Designing a nanobody against a bacterial hybrid histidine kinase

The target comes from the hybrid signal transduction histidine kinase and diguanylate cyclase/phosphodiesterase of Alcanivoracaceae.

Target sequence: MSRQEAVDLAVIQELKEVMGADFPRLVVSFVKDGEQRLRAIQGGLVAADVEVVRQQAHSFKGSSGNLGAVRVSALCLEMESAARDGDLAVAASLFDPLREAFESARMRLESL

Starting nanobody, numbered sequentially along the chain: EVQLVESGGGLVQAGGSLRLSCVASGITSSINPMAWYRQPPGNERDWVATIIRFGTFYADSVKGRFTVSRDNAKNTLYLQMNSLEPEDTATYYCWDKDRKIWGQGTLVTVSS

Backbone model:
């Protein structure tokens, strides 16, 4: 059911057509970036560092949105908003859903 | 008949900035995918940046330093290049995905 929500297939198909042989480079870069940002977000949550969480969520929202990882982007928006308001409890509650959304998007992107 | 004409290349010192333009002449659609590629001396053409309707994408080597944009009213694609390094020396080409045409290129030389 959530497979369609993990990525926007219309966005992905257009990217594949435009990028051609370079499309795998976008996927590799996104996966590397996403893994690094998830680690940084987790570190920020553990350290109670709202600014790290806000900054990383903001950046991850942009990169994931551009690649059609719409569920990741939506969760990043929620996390950014919670961190901006100083609500670390809400931000922390979004981490596991965010990691799961990223893994779903990664698997979908790597299978294309 | 559409032609792409790049301009804005030149000689710049490391750390400097340049703005490249790619003007599409003739009848053109304002919302087609376009890209910048570069060919360093003695090397193959390599992808730099792509702009599509819903986003922009960058090679890892230029992320944070280069920005692709366009002015659809002027049928012009731009590449803002900041923090230039000697390794950015290349002939820069724009590419129109839908029409499958390349420009003739504009040379950028970055001296140390």
């Amino acid at each position: 059911m959530s497979r369609q929500e993990a990525v926007d297939l219309a966005v992905i198909q257009e990217l594949k057509e435009v990028m051609g042989a370079d499309f795998p480079r976008l996927v590799v870069s996104f996966v590397k970036d996403g893994e690094q940002r998830l680690r940084a977000i987790q570190g920020g949550l553990v350290a109670a560092d709202v600014e790290v969480v806000r900054q990383q969520a903001h950046s991850f929202k942009g990169s994931s949105g551009n690649l059609g990882a719409v569920r990741v982007s939506a969760l990043c928006l929620e996390m950014e908003s919670a961190a901006r308001d100083g609500d670390l409890a809400v931000a922390a509650s979004l981490f596991d859903p965010l990691r799961e959304a990223f893994e779903s998007a990664r698997m979908r992107l790597e299978s294309l | 008949e559409v032609q792409l004409v790049e301009s804005g290349g030149g000689l710049v010192q490391a750390g400097g900035s340049l703005r490249l333009s790619c003007v599409a002449s003739g009848i053109t659609s304002s919302i087609n995918p376009m890209a910048w590629y570069r060919q360093p001396p003695g090397n193959e053409r390599d992808w730099v940046a792509t702009i599509i309707r819903f986003g922009t994408f960058y090679a890892d080597s230029v992320k944070g330093r280069f920005t692709v944009s366009r002015d659809n009213a002027k049928n012009t694609l731009y590449l803002q290049m900041n923090s230039l390094e000697p390794e950015d020396t290349a002939t820069y080409y724009c590419w129109d995905k839908d029409r499958k045409i390349w420009g003739q290129g504009t040379l950028v030389t970055v001296s140390s």

All the structures and changes in binding described here are predictions, not measurements.

What happens when the binder's isoleucine 52, in the CDR2 loop, is mutated to arginine? Result: predicted binding is far weaker than for the starting design, our baseline. Ile52 rests against the target's Leu15 and Val18, while the mutant has no reliable pose. These greasy helix residues are probably poor company for a long, charged side chain.

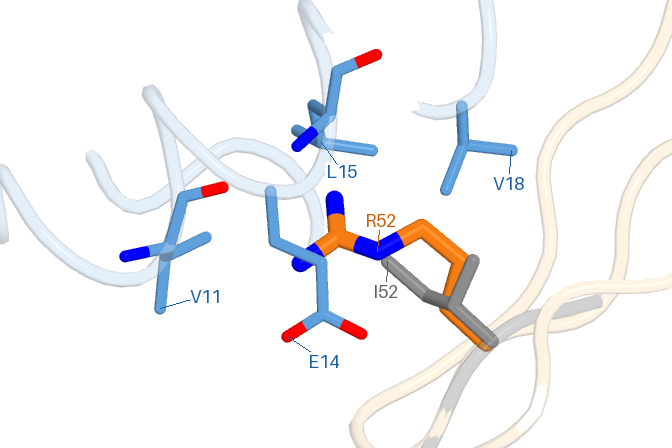
Isoleucine 52 to arginine, overlaid on the earlier pose, with the old side chain gray, the new one orange, and target Val11, Glu14, Leu15 and Val18 blue. Only one of the repeated predictions is pictured each time, with dashes for its possible hydrogen bonds; the description keeps to bonds found in a majority of the models.

How does phenylalanine 57 to threonine, also in CDR2, fare? Result: it ranks worse. The ring touches target Leu15, Leu26, Asn66 and Leu67. Threonine is likely too small to span this mostly hydrophobic patch, though its placement is uncertain.

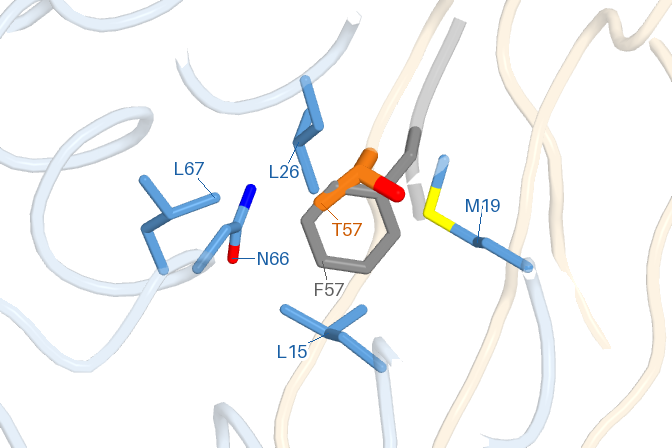
Phenylalanine 57 to threonine, with target Leu15, Leu26, Asn66 and Leu67.

What about isoleucine 52 to glycine? Result: the calculation strongly disfavors it and finds no convincing pose. Glycine adds neither charge nor bulk, which suggests that the isoleucine's packing against target Leu15 and Val18 matters in itself. It may also loosen the loop.

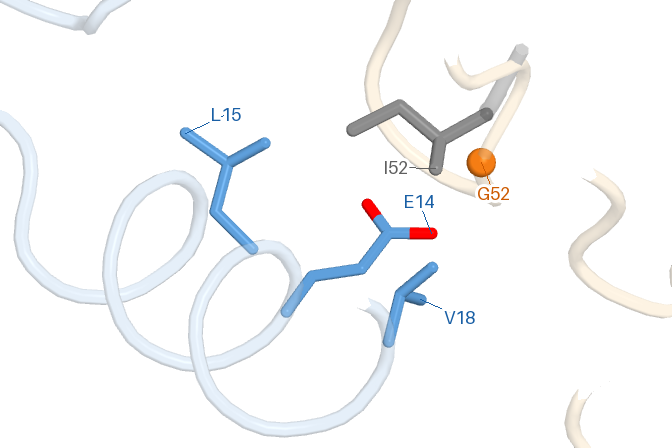
Isoleucine 52 to glycine, with target Glu14, Leu15 and Val18.

What does phenylalanine 54 to isoleucine do in the same loop? Result: the design is predicted to bind worse. Phe54 lies against target Val11, Glu14 and Leu15, and the mutant cannot be placed with confidence. Both side chains are hydrophobic, so reach or shape seems to matter here.

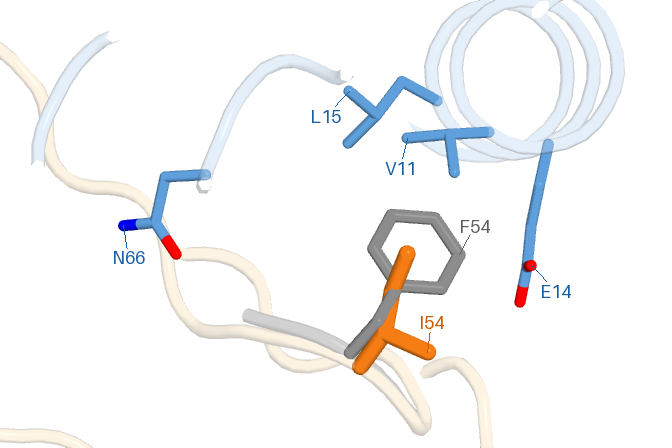
Phenylalanine 54 to isoleucine, with target Val11, Glu14 and Leu15.

And threonine 50 to serine, at the start of CDR2? Result: this is expected to reduce affinity. Thr50 contacts target Met19. Serine keeps the hydroxyl but lacks a methyl group that may supply the packing, although the new pose is too uncertain to confirm this.

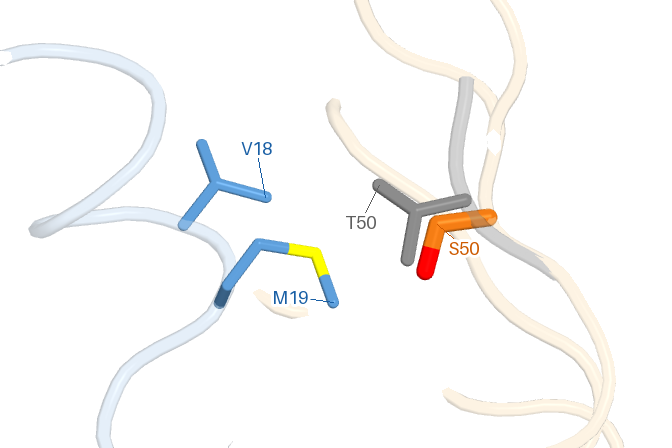
Threonine 50 to serine, with target Val18 and Met19.

How does threonine 50 to lysine compare with the baseline? Result: it also ranks worse, with no dependable pose. A long, charged chain may fit poorly beside target Met19, where compact threonine outranks both replacements.

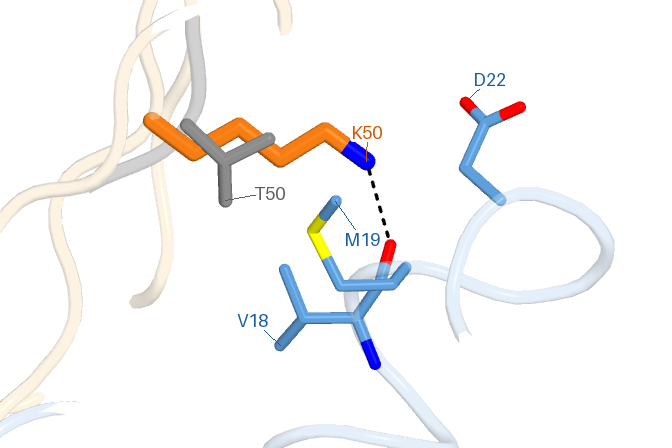
Threonine 50 to lysine, with target Val18, Met19 and Asp22.

What follows from glycine 55 to leucine in CDR2? Result: predicted binding is weaker. Gly55 only grazes target Asn66, and the mutant's contacts are unresolved. Leucine might crowd the interface or strain the loop's turn.

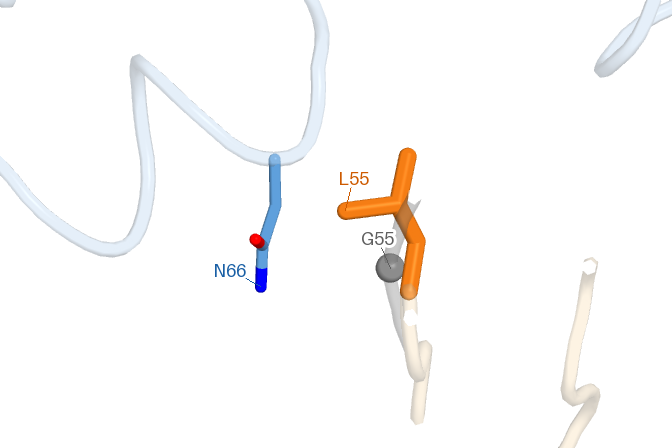
Glycine 55 to leucine, with target Asn66.

Over in CDR3, what does aspartate 98 to glutamate do? Result: the ranking is essentially unchanged, and the baseline stays. The mutation lengthens the side chain while preserving its charge, and neither version makes lasting contact with the target.

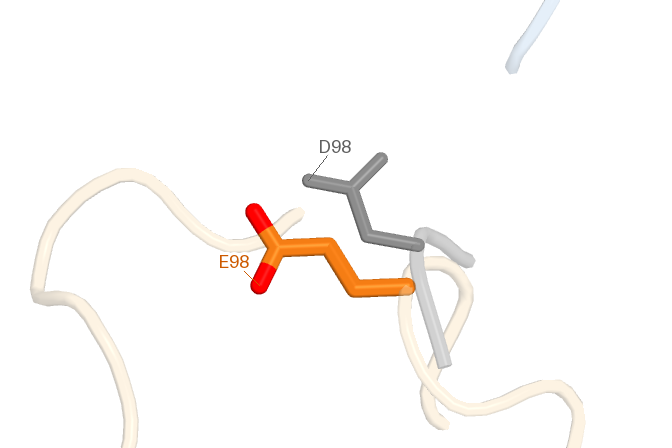
Aspartate 98 to glutamate, with no target residue close enough to draw.

What if threonine 56 to aspartate, phenylalanine 57 to methionine and tryptophan 95 to phenylalanine come together? Result: the calculation disfavors the set, and the pose is doubtful. In the baseline, Thr56 brushes target Asn66, Phe57 sits among the target's leucines, and Trp95 in CDR3 has no steady partner on the target. Losing the ring at 57 is a plausible cause, but the effects cannot be separated.

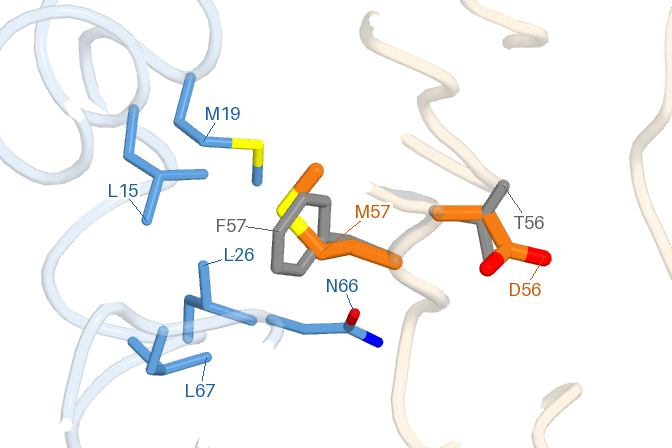
Phenylalanine 57 to methionine and threonine 56 to aspartate, with target Leu15, Leu26, Asn66 and Leu67.

How about combining isoleucine 52 to leucine, phenylalanine 54 to glycine and lysine 97 to glycine? Result: the design ranks worse and lacks a trustworthy pose. All three original residues lean on the target's stretch from Val11 to Val18, with Lys97 reaching Val18 from CDR3. Reduced packing there may explain the drop, but no single mutation can be blamed.

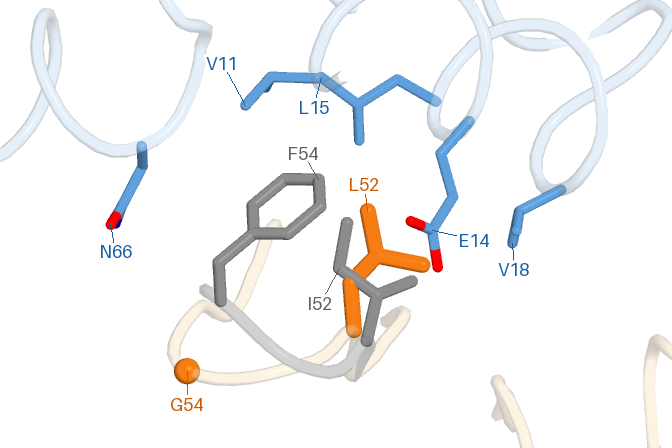
Phenylalanine 54 to glycine and isoleucine 52 to leucine, overlaid on the earlier pose, with target Val11, Glu14, Leu15 and Val18.

Where does isoleucine 52 to lysine land? Result: it is predicted to bind far worse, with no clear docking position. As with arginine, the likely cost is trading a snug hydrophobic contact with target Leu15 and Val18 for a charge that prefers water.

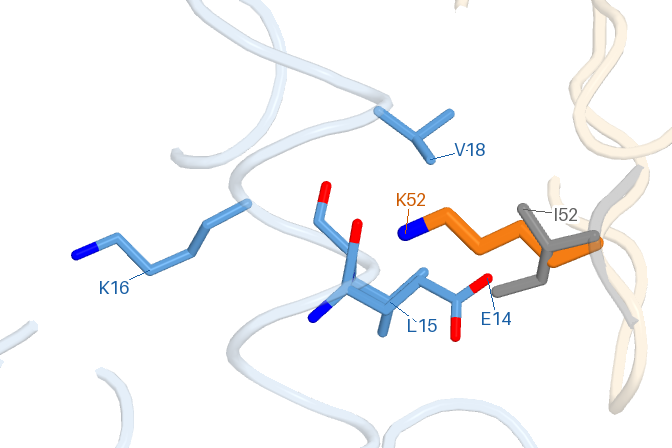
Isoleucine 52 to lysine, overlaid on the earlier pose, with target Glu14, Leu15, Lys16 and Val18.

What about phenylalanine 54 to lysine? Result: predicted binding is about the same, so the baseline stays. Lys54 keeps target Val11, gives up Glu14 and Leu15, and forms a salt bridge with Asp8. The binder's Pro33 and Ile52 pick up target Glu14, while Thr50 replaces Ile52 against target Val18. These gains and losses apparently cancel.

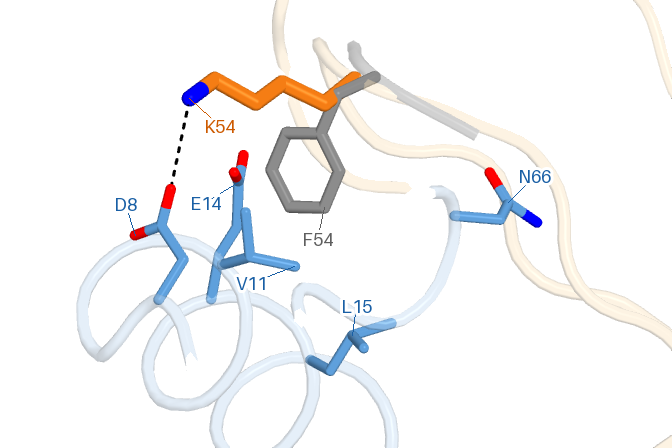
Phenylalanine 54 to lysine, with target Asp8, Val11, Glu14 and Leu15.

How does phenylalanine 54 to tryptophan fare? Result: it ranks far better and becomes the baseline. Trp54 retains the packing against target Val11, Glu14 and Leu15, and also reaches Asn66, hydrogen bonding to its backbone. The larger ring system, with an NH donor that phenylalanine lacks, probably accounts for the gain.

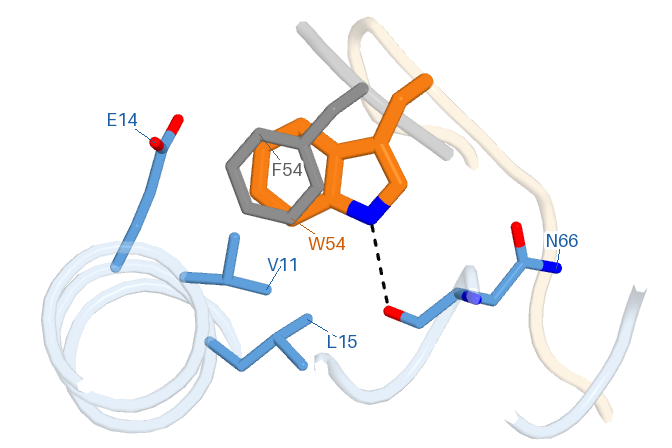
Phenylalanine 54 to tryptophan, with target Val11, Glu14, Leu15 and Asn66.

What comes of adding serine 29 to phenylalanine, asparagine 32 to tyrosine and phenylalanine 57 to tyrosine? Result: the trio is expected to reduce affinity and is not kept. Positions 29 and 32, in CDR1, make no stable target contact before or after. Tyr57 keeps the ring's packing, adds target Leu67 and hydrogen bonds to the backbone of Asn66. The binder's Thr56 backbone also bonds to that asparagine, and Ile52 gains target Leu15.

However, Trp54 loses both its bond to target Asn66 and its contact with Leu15, and Thr50 leaves target Met19. Tyr57 and Trp54 may be competing for the same backbone, though the CDR1 mutations could also contribute.

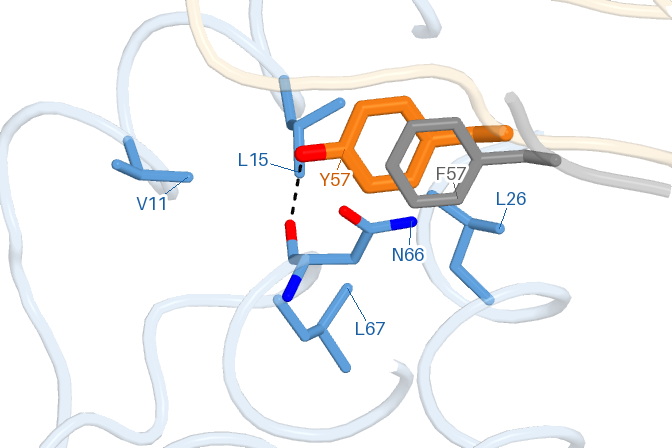
Phenylalanine 57 to tyrosine, with target Leu15, Leu26, Asn66 and Leu67.

What if phenylalanine 57 to tyrosine comes with glycine 55 to serine and lysine 97 to glycine? Result: the calculation favors this design, and all three mutations join the baseline. The pose shifts. Tyr57 leaves target Leu15 to nestle against Leu26, Phe30, Ser63 and Leu67, hydrogen bonding to Asn66 and the Ser63 backbone. Ser55 bonds to that backbone too, whereas glycine only skimmed target Asn66.

The binder's Tyr37, Trp47 and Thr50 gain packing against target Asp22, Arg25 and Leu26, respectively. In exchange, Trp54 leaves target Val11 and Glu14, Ile52 leaves target Val18, and Gly97 hardly reaches that valine. The new hydroxyls plausibly anchor the shifted pose, but the credit belongs to the whole set.

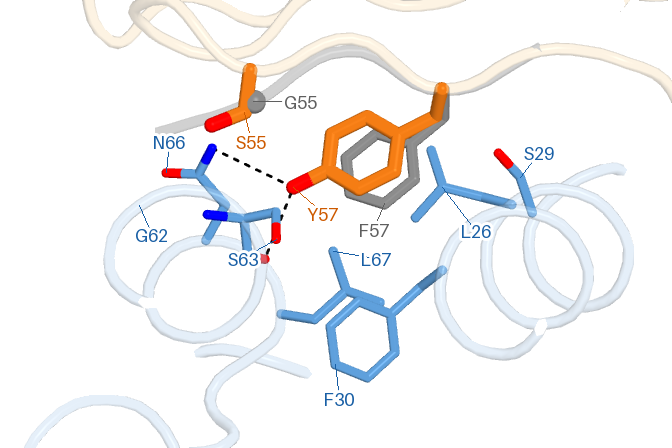
Phenylalanine 57 to tyrosine and glycine 55 to serine, with the old binder overlaid on the new pose beside target Leu26, Phe30, Ser63, Asn66 and Leu67.

What does arginine 53 to leucine do in CDR2? Result: predicted binding is far weaker, and no reliable pose emerges. Arg53 only lightly touches target Asn66 in the baseline, so its contacts do not explain a loss this large.

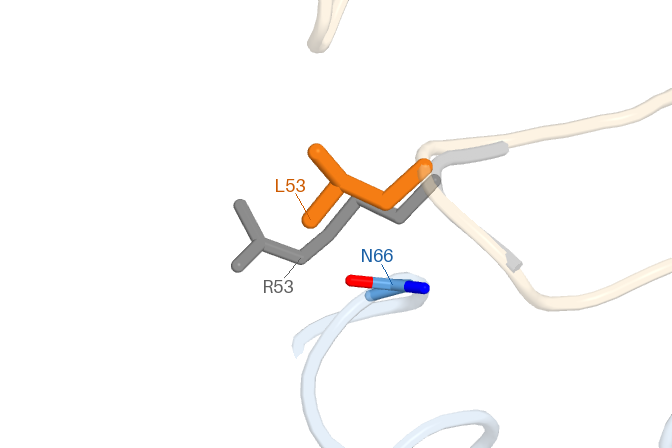
Arginine 53 to leucine, with target Asn66.

And serine 30 to asparagine, in CDR1? Result: it ranks about level with the baseline and is not carried forward. Both residues are small and polar, and neither consistently meets the target.

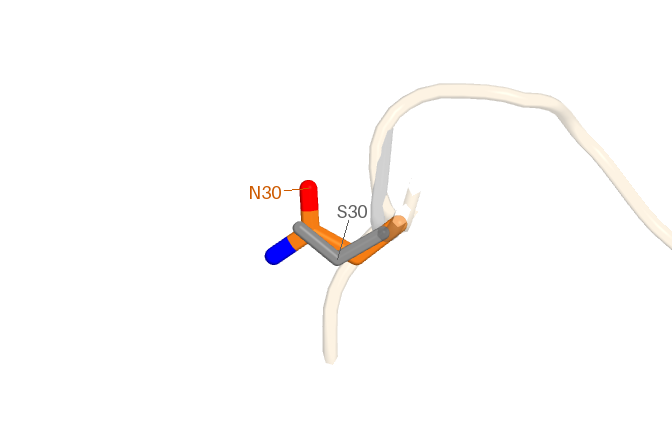
Serine 30 to asparagine, with no target residue close enough to draw.

How does proline 33 to leucine, also in CDR1, compare? Result: it is expected to enhance affinity and enters the baseline. Proline touches target Val18, while leucine reaches both Val18 and Met19. Fuller coverage of this hydrophobic patch seems to outweigh the packing lost between the binder's Asp60 and target Lys32.

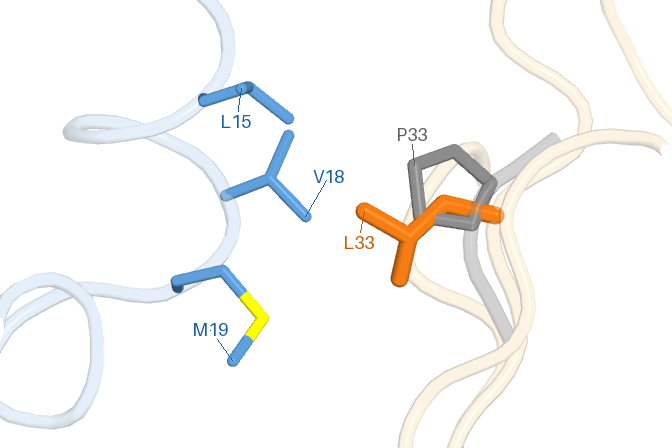
Proline 33 to leucine, with target Leu15, Val18 and Met19.

What happens with isoleucine 52 to asparagine? Result: the design ranks far worse and cannot be docked convincingly. In the shifted pose, Ile52 lies against target Asn66 and bonds to it through its own backbone. Asparagine could offer the same backbone bond, so the loss probably reflects isoleucine's hydrophobic shape, which may also support the loop.

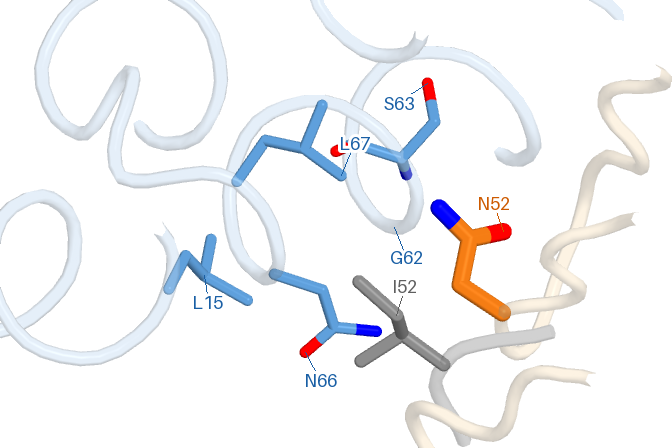
Isoleucine 52 to asparagine, with target Leu15, Ser63, Asn66 and Leu67.

The best design overall carries Leu33, Trp54, Ser55, Tyr57 and Gly97. It is predicted to bind far better than the start, with a confidently modelled interface.

Its sequence: EVQLVESGGGLVQAGGSLRLSCVASGITSSINLMAWYRQPPGNERDWVATIIRWSTYYADSVKGRFTVSRDNAKNTLYLQMNSLEPEDTATYYCWDGDRKIWGQGTLVTVSS

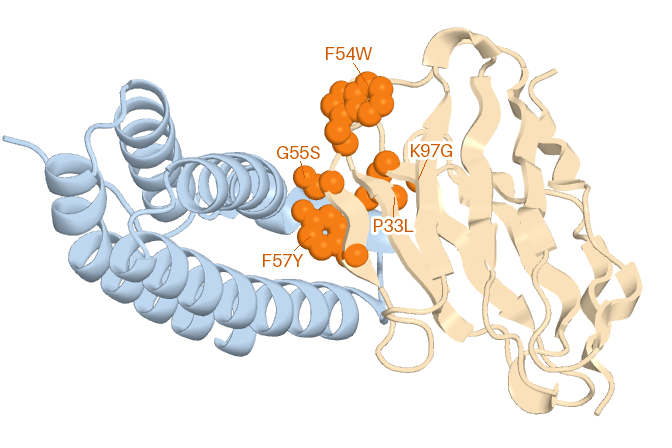
The final complex, with the target pale blue, the binder pale orange and side chains that differ from the start as orange spheres.

The predictions favor a binder that covers the hydrophobic faces of this target's helices: Leu33 against target Val18 and Met19, framework Trp47 against target Met19 and Leu26, and a compact Thr50 against that same leucine. Position 57 appears to want an aromatic ring. Tyrosine, favored in the company of Ser55 and Gly97, packs against target Leu26, Phe30 and Leu67.

Polar contacts complete the modelled interface. Ser55 and Tyr57 bond to the target's Ser63 backbone, while Arg53, Tyr57 and the Ile52 backbone bond to target Asn66. Tyr37 and the Tyr58 backbone bond to target Asp22 and Ser29, respectively, and the framework's Asp46 and Asp60 form salt bridges with target Arg25 and Lys32. Tryptophan is the preferred residue at 54, although its gain comes in the earlier pose and it is not among the final design's main contacts.

The calculations argue most strongly against replacing Ile52 with a charged residue, asparagine or glycine, and against leucine at 53. They also disfavor serine or lysine at 50, isoleucine at 54, leucine at 55 and threonine at 57.